Client: The target is a phage tail assembly protein, or possibly one domain of it: MVQVRVHETPSAVAESPVKSDQVRDASGRVITLRELDPVQESRLTVAVGPEMAINVMYMNMYAFPAAAVADIDGEEYPLPQNPKQIEGMLAILGKSGLKAISASLRARAKDEDDEATATAAKN

The starting design is an 87-residue minibinder: DDDDDDEEEEEEEEKEEFILSFYQFLIDILEEAGLNEKIKKIIEKSKEYVLKQAKEYSVDEVRFFIRRGMRRFKINRDIFIEALKKN

How does it sit?

Consultant: The structures and outcomes here all come from a prediction model, so real binding may differ. Binder helices 1 and 2 gather around the target's I54 and V56. Helix 3 stretches from target S42 and P50, past N60, to R106 and D113.

Client: What do Y49A and A54V do?

Consultant: Predicted affinity is about unchanged, so the start remains the running best. Y49 rests against target N55, while A54 only grazes target M57. This candidate has no reliable placement, so its new contacts are unknown.

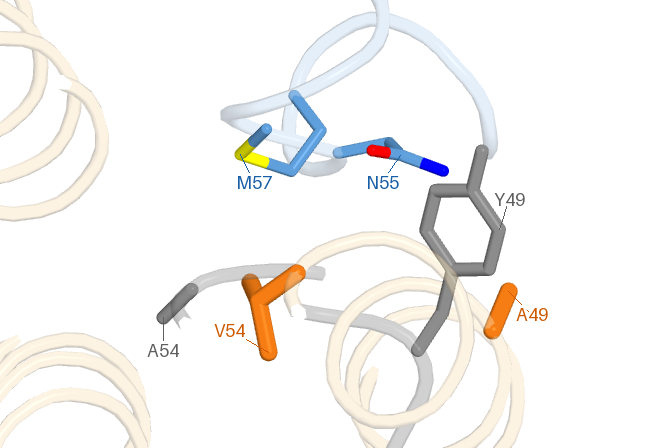
Y49A and A54V near target N55 and M57, with old side chains gray, new ones orange and target residues blue. Only one of the repeated predictions is pictured each time, with dashes for its possible hydrogen bonds; the description keeps to bonds found in a majority of the models.

Client: And F65L with R72V?

Consultant: The pair is predicted to weaken binding. F65 lies against target M57 and N60, and R72 against target F64. Smaller side chains might cover less of that surface, but the candidate's position is too uncertain to tell.

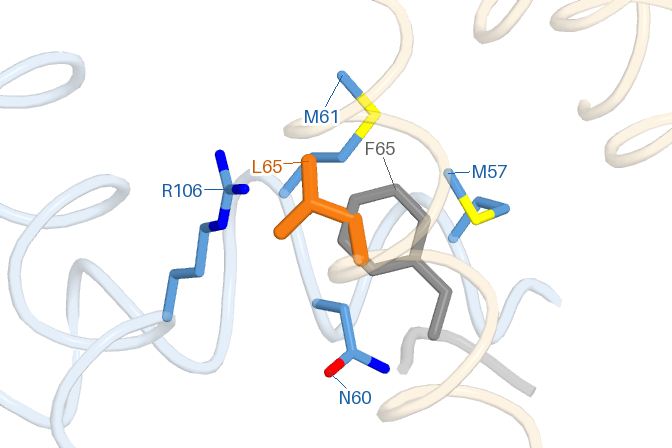
F65L near target M57, N60, M61 and R106.

Client: What about Y57Q and N76T?

Consultant: The calculation shows no real preference. Y57 contacts target M61, and N76 skims target E41, S42 and T45. Again, the model cannot place the candidate dependably.

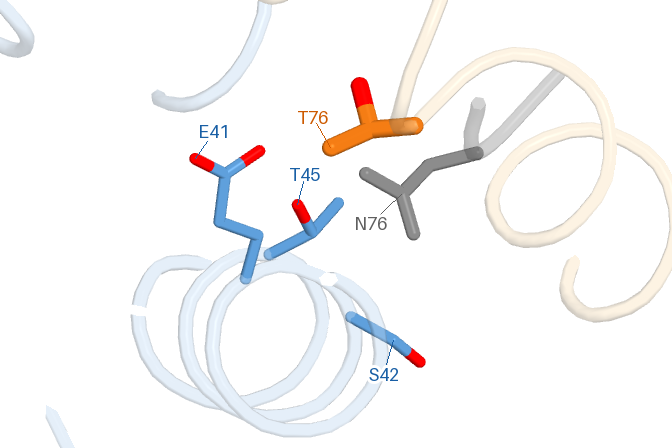
N76T near target E41, S42 and T45.

Client: F65Y together with F80Q?

Consultant: Expected affinity stays about level. Y65 adds contact with target M61 and a hydrogen bond to target R106, while Q80 largely lets go of target T45 and A53. Gain and loss may cancel.

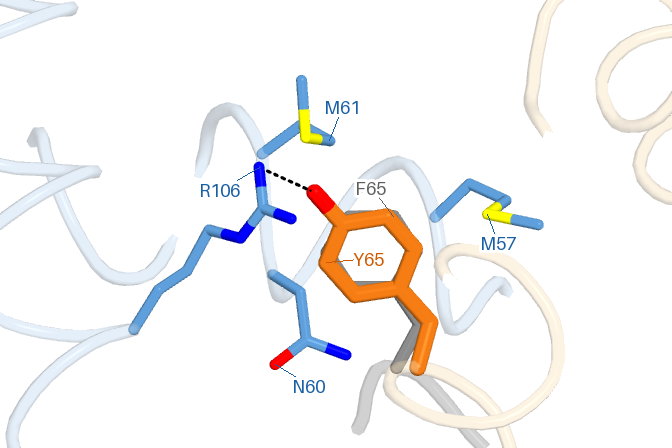
F65Y with target M57, N60, M61 and R106.

Client: How do S46V and N76H fare?

Consultant: Predicted affinity is much higher, making this the running best. Binder V46 trades serine's hydrogen bond to the target I54 backbone for contact with target E51, I54 and N55. H76 reaches further than asparagine, meeting target P38, E41 and S42 and hydrogen bonding to E41. Binder Y23 also gains a bond to the target V56 backbone. Both sites seem better filled, though neither swap can be credited alone.

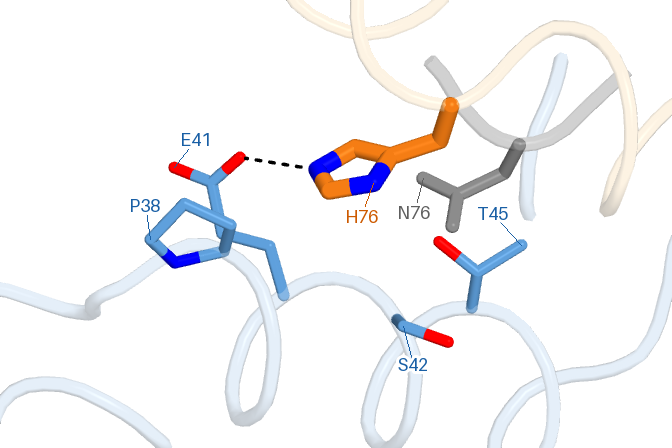
N76H with target P38, E41, S42 and T45.

Client: What happens with E61D and L84F?

Consultant: They are expected to enhance affinity, and both join the running best. E61 by now hardly reaches target R106, whereas the shorter D61 forms a salt bridge with it. F84 keeps leucine's contact with target P50 and extends to target I54, a nonpolar patch that plausibly suits a broad ring.

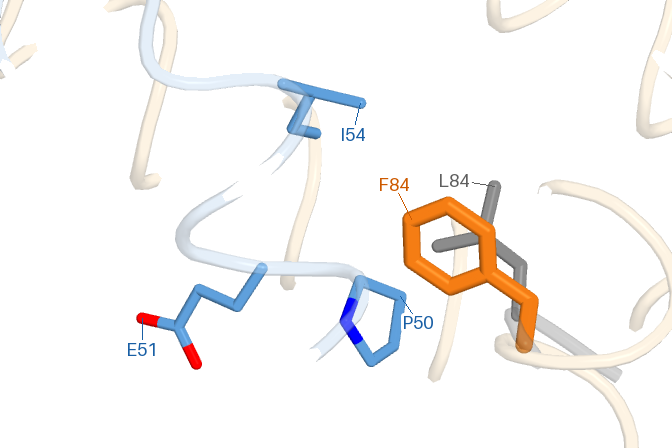
L84F with target P50, E51 and I54.

Client: Y23L, D61W, R68M and I79Y?

Consultant: This is expected to be a much weaker binder. Leucine has no hydroxyl, so Y23's bond to the target I54 backbone goes. W61 and M68 forfeit salt bridges to target R106 and E112. Y79 shifts from target S42 toward target V46 and P50. The lost polar links may outweigh the new contacts.

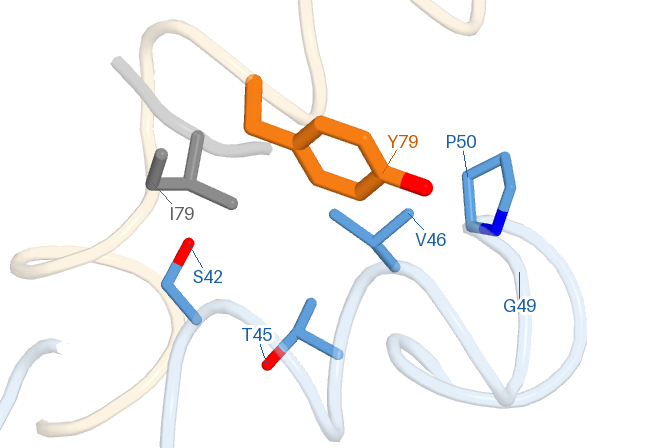
I79Y with target S42, T45, V46 and P50.

Client: What of V50F, F64D, R72I and I79Q?

Consultant: The calculation strongly disfavors them. F50 still meets target V56 and M57, and I72 still meets target F64. But D64 nearly abandons target R106 and A109, and Q79 leaves target S42 and T45. Making those two hydrophobic contacts polar is a plausible cause.

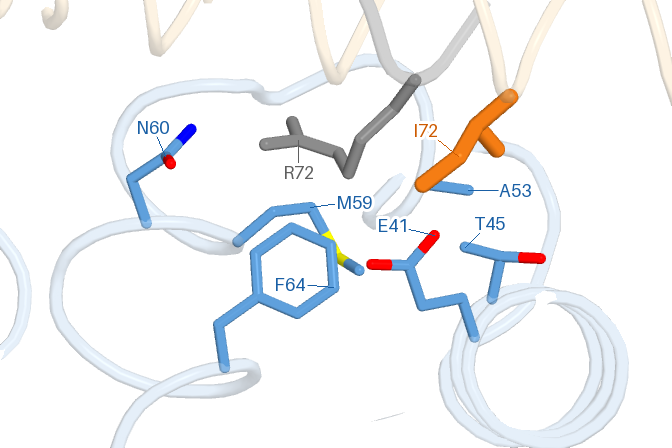
R72I with target T45, M59 and F64.

Client: And Y57D, R68Q, F80R and N87F?

Consultant: Predicted affinity is far lower. D57 scarcely reaches target M57 and M61, and Q68 loses the bridge to target E112. R80 exchanges nonpolar contact with target A53 and I54 for bonds to target E41 and T45. F87 spreads around target P50, apparently without compensating.

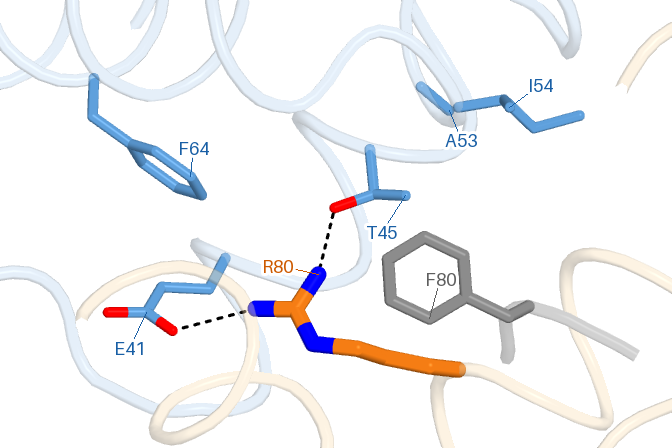
F80R with target E41, T45, A53 and I54.

Client: How about I42Q and I43L?

Consultant: They are expected to reduce affinity. L43 preserves the contact with target I54, but Q42 draws back from target E51. I suspect isoleucine fits that glutamate's carbon stem better.

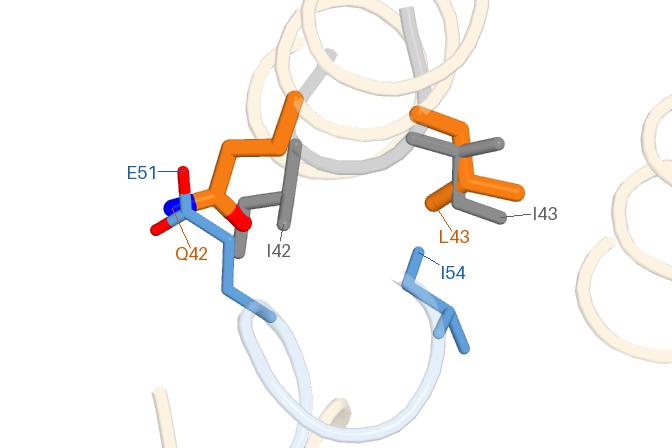
I42Q and I43L with target E51 and I54.

Client: Y23D, V50L, A54E and R67N?

Consultant: These are predicted to weaken binding greatly. Y23 holds target I54 and V50 covers target V56 and M57, while A54 and R67 are marginal. New acids near that hydrophobic patch may be costly, but without a trustworthy placement this is conjecture.

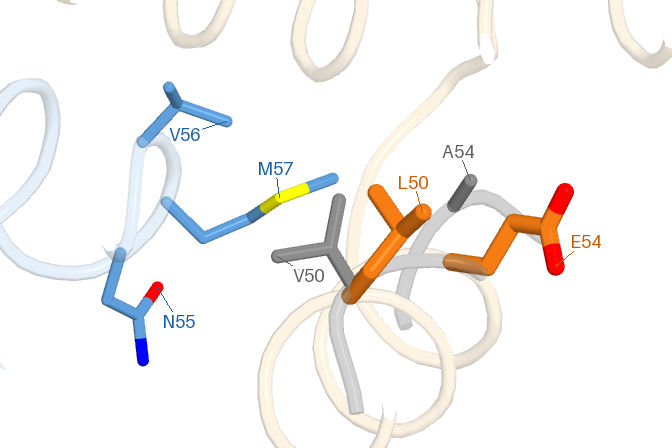
V50L and A54E laid onto the earlier design's pose, near target N55, V56 and M57.

Client: What do F64I, R68N, R72L and F80I give?

Consultant: This is expected to be a stronger binder, and becomes the running best with all four. N68 gives up the target E112 bridge for a hydrogen bond to target N60. L72 stays against target F64 and meets target E41 instead of M59. The isoleucines keep part of the rings' contacts: I64 with target A109, I80 with target T45 and A53. Smaller side chains may let helix 3 seat better, though the contacts don't single out a cause.

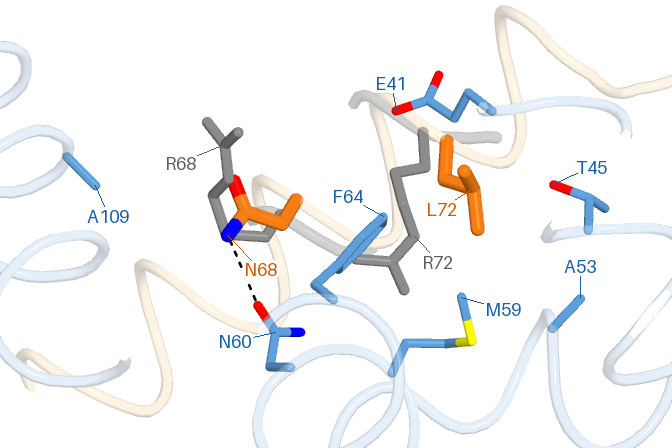
R72L and R68N with target E41, M59, N60, F64 and A109.

Client: I42S, V50F, I75L and F84L?

Consultant: Expected affinity is much lower. S42 on the binder almost loses target E51, L84 loses target I54, and binder Y23 no longer lies against I54. F50 keeps valine's partners, and L75 remains peripheral. The hold around target I54 seems to loosen.

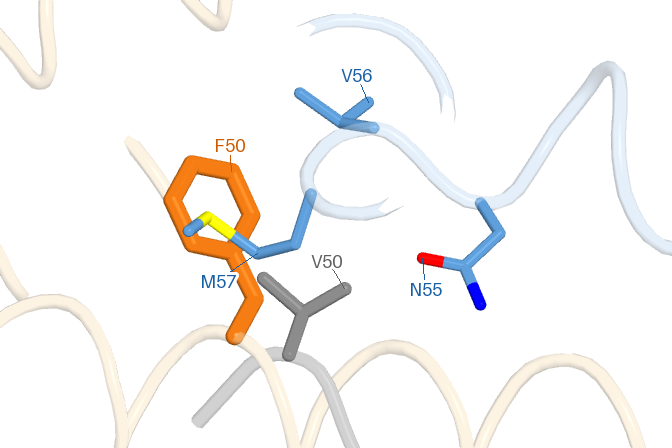
V50F with target N55, V56 and M57.

Client: And V46T with A83E?

Consultant: Predicted binding hardly changes, so neither is kept. Threonine, shaped like valine, retains target I54 and N55 but drops E51. E83 keeps target P50 and adds target V46.

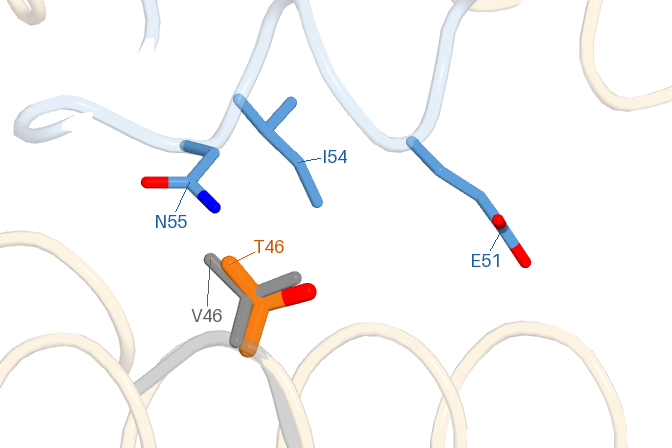
V46T with target E51, I54 and N55.

Client: What about V50I, Y57D, F65V and I80T?

Consultant: The calculation disfavors this candidate. I50 keeps the same partners, but D57 withdraws from target M57 and M61, V65 loses both, and T80 only brushes target T45. Thinner hydrophobic coverage may be responsible.

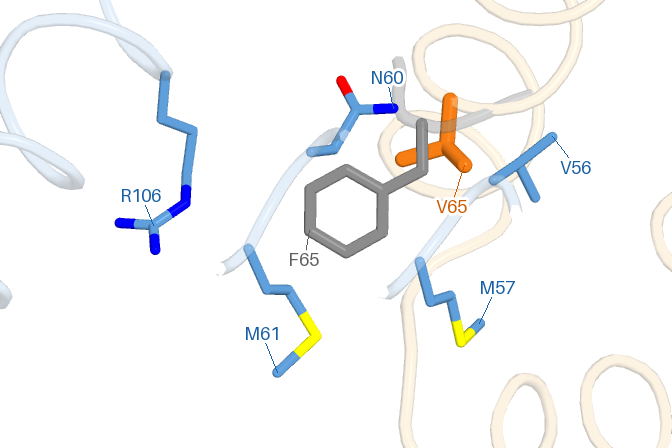
F65V with target V56, M57, N60 and M61.

Client: Y57K, V62L, R63N and I66N?

Consultant: Affinity is predicted to stay similar. K57 maintains contact with target M57 and M61, probably through its long carbon chain. Binder positions 62 and 63 contribute little either way, and N66 eases off target V56.

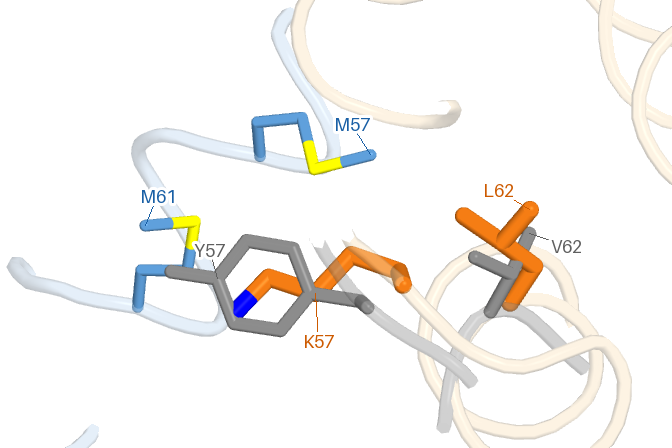
Y57K and V62L with target M57 and M61.

Client: How do V50F, I64Y, F65L and N68S compare?

Consultant: The calculation rates them about even with the running best. Y64 adds target R106, L65 retains only target N60, and S68 preserves the hydrogen bond to N60. F50 still covers target V56 and M57, so V50F need not be damaging in every setting.

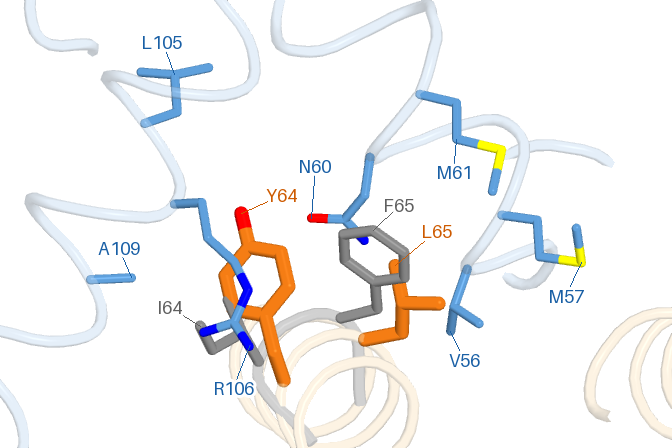
F65L and I64Y with target M57, N60, M61, R106 and A109.

Client: And F65N with R67Q?

Consultant: Expected affinity is essentially the same. N65 loses target M57 and M61, but keeps the backbone hydrogen bond to target N60 and adds a bond to target R106. Q67 gives up the target D113 bridge, which therefore seems dispensable here.

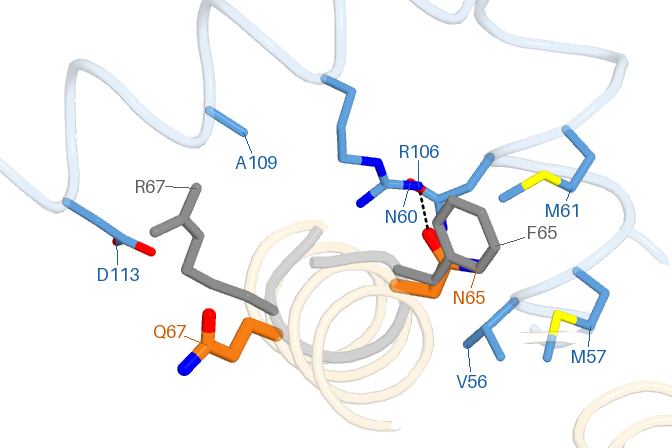
F65N and R67Q with target N60, R106 and D113.

Client: Which design comes out best overall?

Consultant: The one carrying S46V, E61D, F64I, R68N, R72L, N76H, F80I and L84F. Its predicted affinity is far higher than the start's, and its interface is modelled with confidence: DDDDDDEEEEEEEEKEEFILSFYQFLIDILEEAGLNEKIKKIIEKVKEYVLKQAKEYSVDDVRIFIRNGMRLFKIHRDIIIEAFKKN

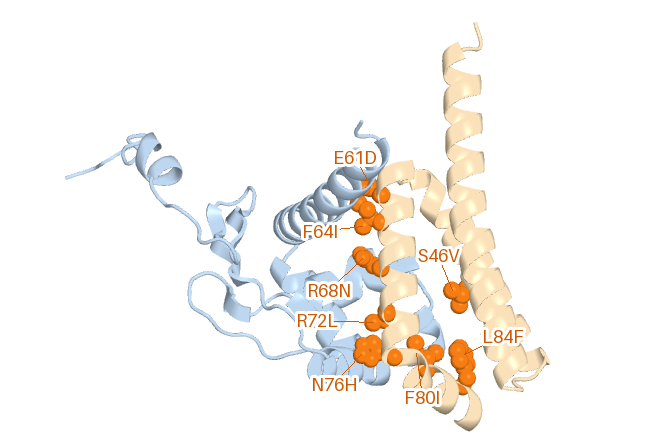
The final complex, with the target pale blue, the binder pale orange and side chains that differ from the start as orange spheres.

Client: What does this target want from a binder?

Consultant: The predictions favor hydrophobic cover from target P50 to M57, supplied by binder F22, L26, I42, I43, V50 and F84, with compact valine or threonine at 46. Binder Y23 adds hydrogen bonds to the backbone there. Along helix 3, they favor aliphatic side chains at 64, 72, 79 and 80, alongside polar partners: H76 for target E41, a small hydrogen bonder at 68 for target N60, and D61 for target R106. Binder position 65 tolerates several chemistries.

Candidates that replace Y23 or I79, make position 42 polar, or put aspartate at 57 or 64 are all disfavored. Those swaps always come with others, so treat them as cautions rather than isolated effects.